The target is a YHS domain-containing protein from Cocleimonas, or possibly one domain of it. The site is a patch of helices and loops, faced by the second and third helices of a 77-residue minibinder.

Target sequence: MAKPLAVSNILSQPGFTLSLTSLRNSLIFLIIMWIGSSVAYAANGINIDSSNGLAIHGYDPVAYFSDSKPVEGKQEYTLDYKGNKWAFASEKNKQAFVENPEAFIPQYGGHCAYAAGKNAIANTDPFAWTIHNKKLFLNYSIGTRELWLKDKEAHIASADGYWPSLMKQVP

Starting binder: KKIRKIILKEMIKFLKKMKKKLSKKTSSKTEFVKVAIKDNLKKLEKVLKNPDDPKSVKQVFEEFSEAKPLIFEVLSE

The target's helices contribute Tyr114, Ala115, Lys118 and Leu147 to the site, and its loops supply Ala120 through Asn123, Tyr140 and Ser141. All structures and binding effects here are computed, and none has been measured. Substitutions are always in the binder, and each mutant is made from, and compared with, the best design so far.

## Mutant 1

With M11Q, F14Y and S28P, the modelled interface improves. Binder positions 11 and 14, in helix 1, make no lasting target contact before or after. In helix 2, Pro28 rests against target Lys118 as serine did. Proline may stiffen this stretch, but the contacts don't explain the gain or single out a substitution. All three are carried forward.

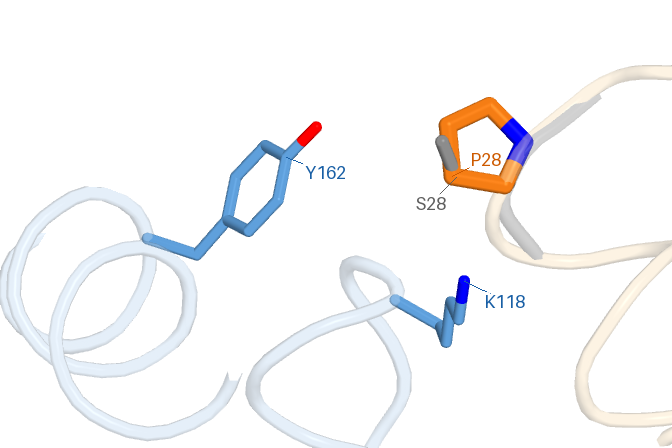
S28P near target Lys118 and Tyr162, with the old side chain gray, the new one orange and target residues blue. In every panel, a dashed line is a polar contact in that particular model; the text counts only contacts that most of the models share.

## Mutant 2

K29Y and E63F are predicted to be very damaging. Binder Tyr29 still hydrogen-bonds to the backbone of target Lys118, and Phe63, in helix 3, meets target Tyr140 as glutamate did. But the pose shifts, and target Lys118 loses its salt bridge to binder Glu31 and its packing with binder Phe32. New contacts around target Thr144 and Leu147 apparently cannot compensate.

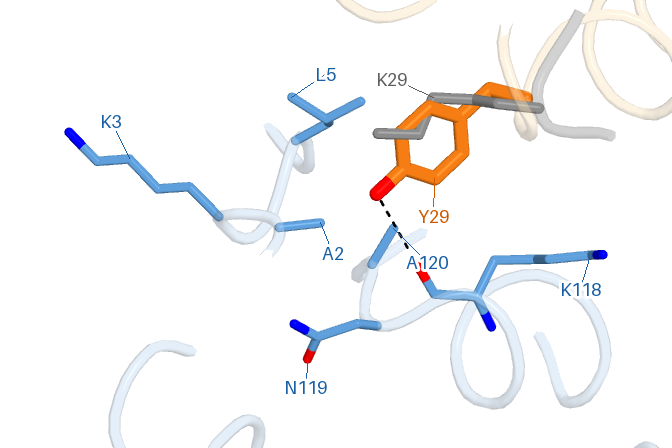
K29Y near target Lys118, Asn119 and Ala120, with the old binder laid onto the new pose.

## Mutant 3

The pairing of A36M and F61N is predicted to be advantageous. Binder position 36, in helix 2, lies against target Tyr140 in both designs, and methionine's long, flexible side chain plausibly covers the ring better than alanine's methyl. Position 61, in helix 3, stays clear of the target, though it could contribute indirectly. Both substitutions are kept.

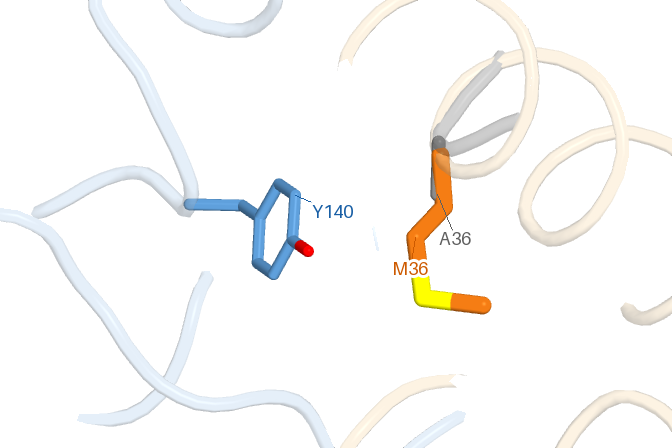
A36M beside target Tyr140.

## Mutant 4

Under M36A, K43R and K68V, the modelled interface deteriorates sharply. Binder Ala36 still reaches target Tyr140, but with much less nonpolar surface to offer. Position 43, in helix 2, only grazes target Ser141 with either side chain, and position 68, in helix 3, makes no stable contact. Losing methionine is a likely cost, though perhaps not the only one.

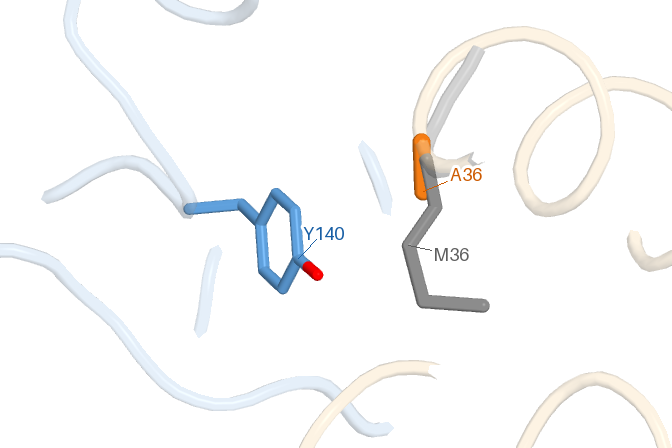
M36A beside target Tyr140.

## Mutant 5

K43R with E73Q leaves predicted binding essentially unchanged. Binder Arg43 keeps the positive charge and brushes target Tyr140 as well as Ser141, while position 73, in helix 3, remains out of contact. Neither substitution is adopted.

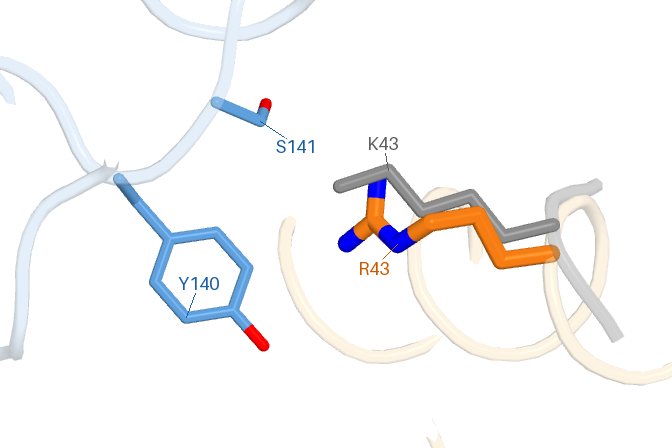
K43R near target Tyr140 and Ser141.

## Mutant 6

N40G and L70I are expected to hurt. Binder Asn40, in helix 2, hydrogen-bonds to target Tyr140, and glycine gives up that bond while also being a poor helix former. Position 70, in helix 3, only skims target Ile121 as leucine or isoleucine, so the lost asparagine is the likelier cause.

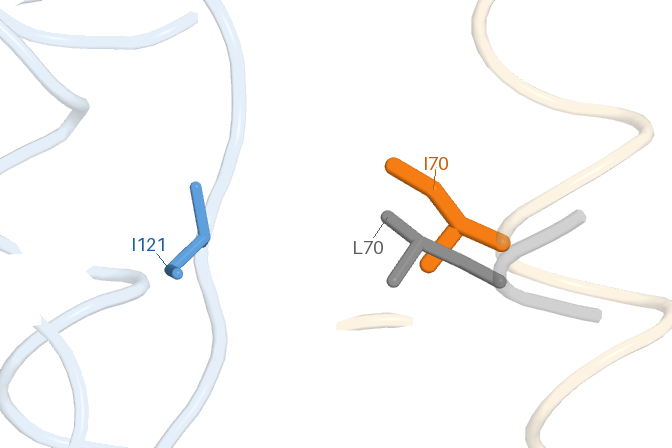
L70I near target Ile121.

## Mutant 7

Together, F32L and E66T are predicted to be tolerated. Binder Leu32 keeps phenylalanine's contacts with target Tyr114, Ala115 and Lys118 but no longer reaches Ala122 or Tyr140. Binder Thr66, in helix 3, picks up those two, although glutamate's hydrogen bond to target Asn123 goes.

The pose shifts, with binder Lys29 losing its backbone bond to target Lys118 and binder Glu31 gaining a hydrogen bond to target Tyr114. Gains and losses seem to cancel, and the pair is not kept.

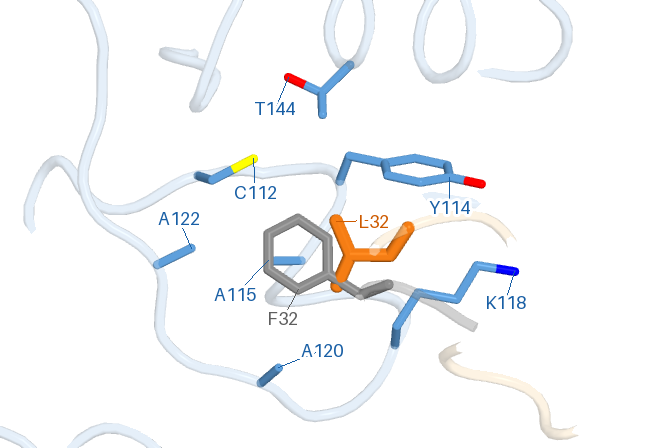
F32L among target residues including Tyr114, Ala115, Lys118 and Ala122.

## Mutant 8

L8M, K38A and K43R make no appreciable difference to the modelled interface. Binder positions 8 and 38, in helices 1 and 2, do not engage the target, and Arg43 stays at the fringe of target Ser141, so there is little to gain or lose.

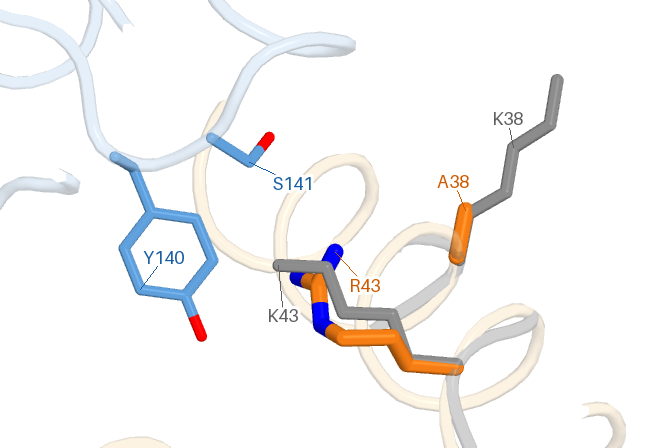
K43R and K38A, with target Tyr140 and Ser141.

## Mutant 9

Predicted binding holds level with R4N, K43R and S65A. Binder positions 4 and 65 have no persistent target partner, and Arg43 lightly touches target Tyr140 and Ser141. Binder Glu66 now hydrogen-bonds to the backbone of target Asn123, a switch with no evident cost.

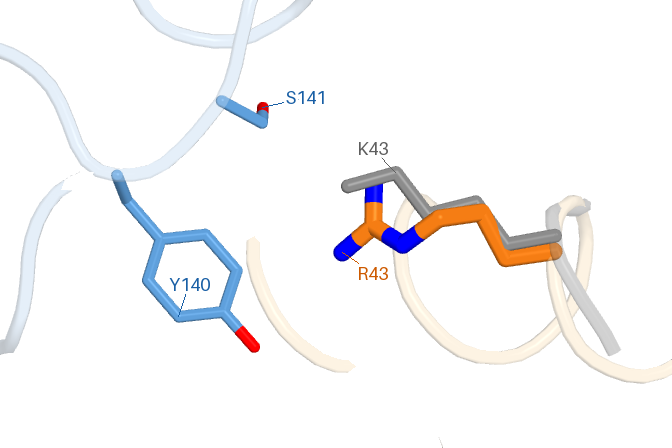
K43R near target Tyr140 and Ser141.

## Mutant 10

M36A plus K43R is predicted to be damaging. Binder Arg43, still marginal, has appeared in three neutral mutants, which points to the smaller side chain against target Tyr140 at position 36. Mutant 4 differs only by K68V and fares worse still, suggesting a further cost of that substitution that target contacts don't explain.

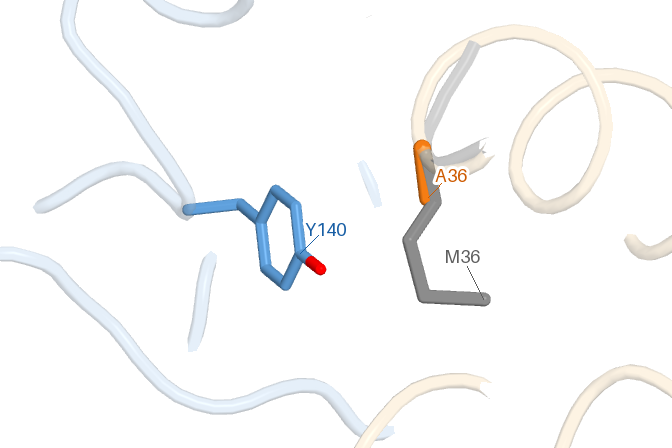
M36A beside target Tyr140.

## Mutant 11

The combination of F32I, E63R and E66R is expected to hurt badly. Binder Ile32 loses target Ala122 and Tyr140, and binder Lys29 loses its backbone bond to target Lys118. Binder Arg66 lies against target His57 and Asn123 without glutamate's hydrogen bond. Binder Arg63 does gain a salt bridge to target Asp125 and a backbone hydrogen bond with Tyr140.

Leu32 had the same partners as Ile32, but there Thr66 covered the vacated surface. Its absence may matter here, as may the two charge reversals.

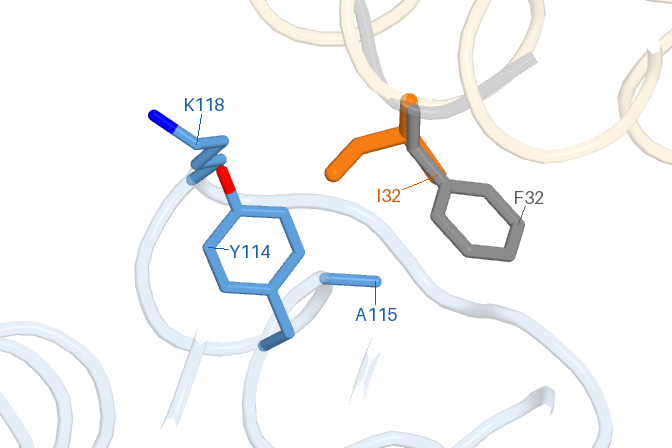
F32I near target Tyr114, Ala115 and Lys118, with the old binder laid onto the new pose.

## Mutant 12

With V35K and M36I, the modelled interface deteriorates severely. The binder can no longer be placed reliably, so its new contacts are unknown. Binder Val35, in helix 2, had rested against target Leu147, a nonpolar partner that would suit a charge poorly. Branched isoleucine may also fit target Tyr140 less well than methionine.

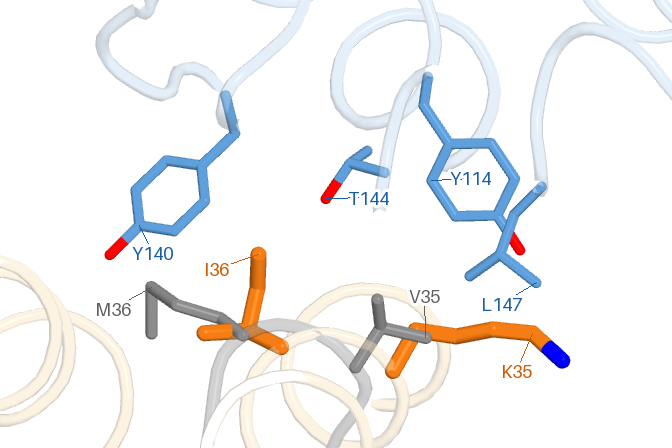
V35K and M36I with target Tyr114, Tyr140, Thr144 and Leu147.

## Mutant 13

F32I, N40T and E66L are predicted to be highly damaging. No trustworthy pose emerges. The mutant replaces the binder's broadly packed Phe32 along with the side chains that hydrogen-bond to target Tyr140 and Asn123, so blame cannot be apportioned.

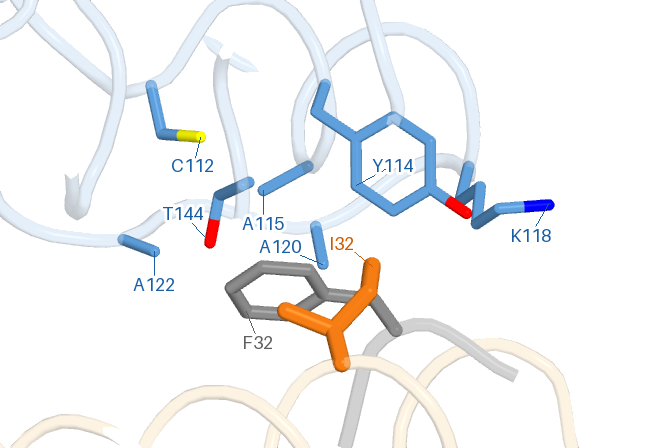
F32I among target residues including Tyr114, Ala115, Lys118 and Ala122.

## Mutant 14

K29H, V35I and N40I are expected to hurt considerably. Binder Ile40 cannot make asparagine's hydrogen bond to target Tyr140, and in a shifted pose binder Ile35 leaves target Leu147 for Tyr140 and Gly143. Binder His29 touches target Lys118, but its backbone hydrogen bond is now with Tyr114. As in mutant 2, Lys118 loses binder Glu31 and Phe32, hinting that a ring at position 29 upsets this arrangement.

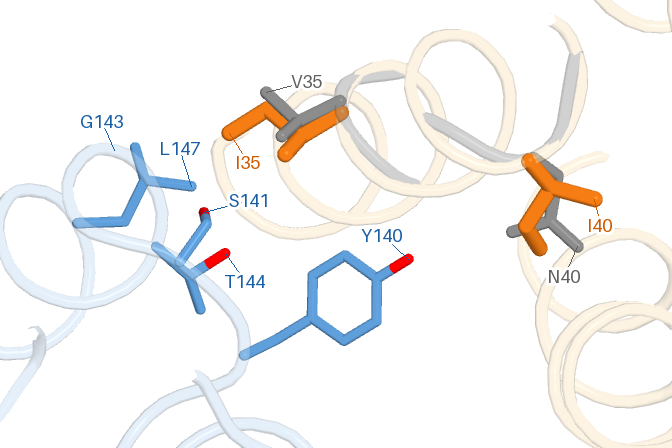
V35I and N40I near target Tyr140, Gly143 and Leu147, with the old binder laid onto the new pose.

## Mutant 15

The modelled interface deteriorates markedly with K43Y and L70S. The binder's faint contacts with target Ser141 and Ile121 vanish, the pose shifts, and binder Glu66 bonds to the backbone of target Asn123. Such small losses hardly explain the drop. Leu70 may help hold the binder's helices together, which polar serine would do poorly.

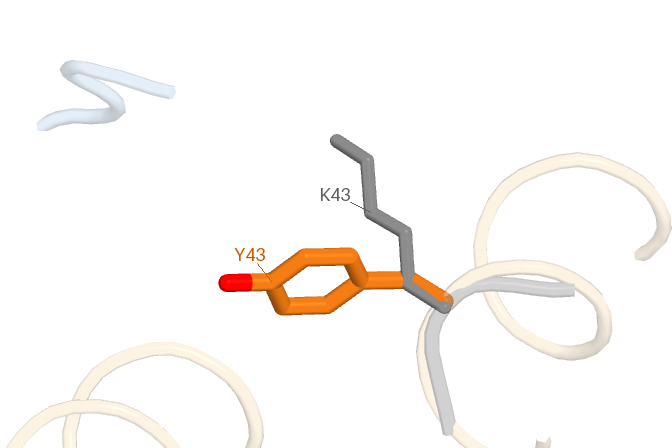
K43Y, with the old binder laid onto the new pose and no target residue close enough to draw.

## Mutant 16

K1Q and M36A are expected to hurt. The binder's first residue has no steady contact either way, while Ala36 again offers target Tyr140 only a methyl group. Every return to alanine has fared worse, whatever accompanies it, which supports a real role for methionine in the model.

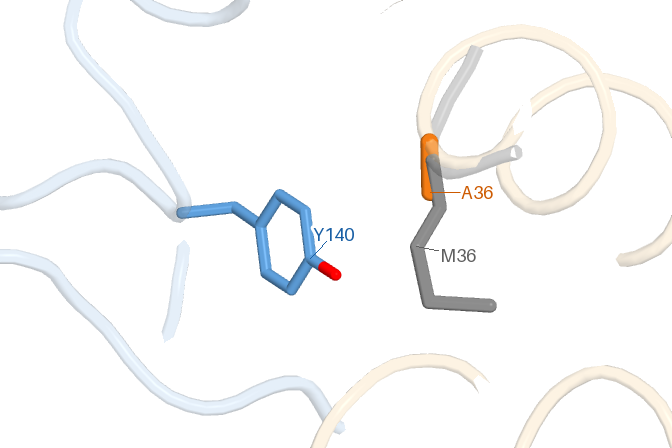
M36A beside target Tyr140.

## Mutant 17

D39E and E66D are predicted to be tolerated, with no net gain. Binder Glu39, in helix 2, preserves the hydrogen bond to target Ser141 and also reaches Gly143. Binder Asp66 still bonds to target Asn123, and binder Glu63 gains a backbone hydrogen bond with target Tyr140. Both positions seem to accept either length of acid.

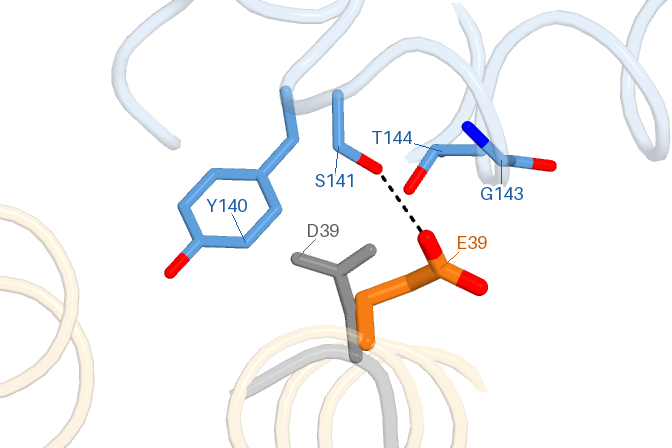
D39E near target Tyr140, Ser141, Gly143 and Thr144.

## Mutant 18

For M36P with D39N, the predicted damage is severe. The pose is too uncertain to read contacts from. Proline within the binder's helix 2 would break backbone hydrogen bonding and remove methionine from target Tyr140. That is the likelier culprit, although asparagine also neutralizes the partner of target Ser141.

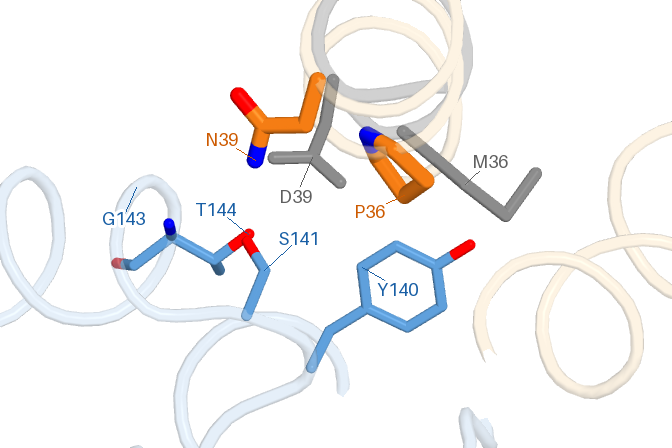
D39N and M36P near target Tyr140 and Ser141, with the mutant laid onto the earlier design's pose.

## What the target wants

The best design overall is mutant 3, carrying M11Q, F14Y, S28P, A36M and F61N. Its interface is confidently modelled, and it is predicted to bind far better than the start.

Final binder: KKIRKIILKEQIKYLKKMKKKLSKKTSPKTEFVKVMIKDNLKKLEKVLKNPDDPKSVKQVNEEFSEAKPLIFEVLSE

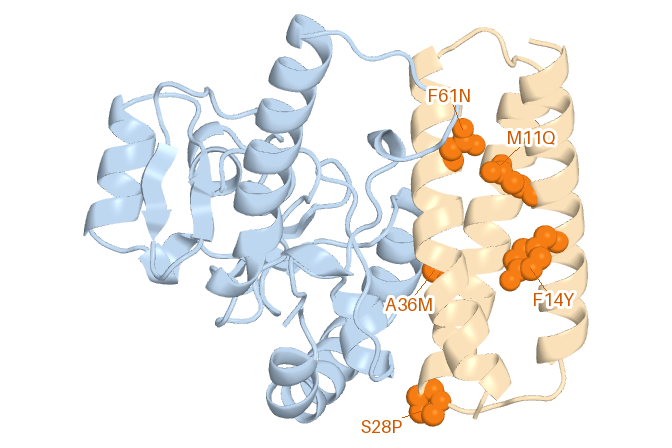
The final complex, with the target pale blue, the binder pale orange and side chains that differ from the start as orange spheres.

The predictions favor an unbroken binder helix 2 with a nonpolar center. Phe32 spans target Tyr114, Ala115, Lys118, Ala122 and Tyr140, Val35 meets Leu147, and Met36 covers Tyr140. Methionine over alanine at 36 is the best-supported preference, while leucine at 32 is tolerated in the one pairing tried, with Thr66.

At one end, binder Pro28, the Lys29 backbone and the Glu31 carboxylate hold target Lys118. At the other, the models favor an acid at binder position 39 for target Ser141 and asparagine at 40 for target Tyr140. Helix 3 reaches target Asn123 through position 66, where glutamate or aspartate serves.

Though mostly tested in combination, the binder changes to avoid appear to be rings at 29, isoleucine at 32, a charge at 35, alanine, isoleucine or proline at 36, and loss of Asn40. Even positions with little or no target contact need care, since mutants carrying K68V, or K43Y with L70S, are predicted to bind much more weakly.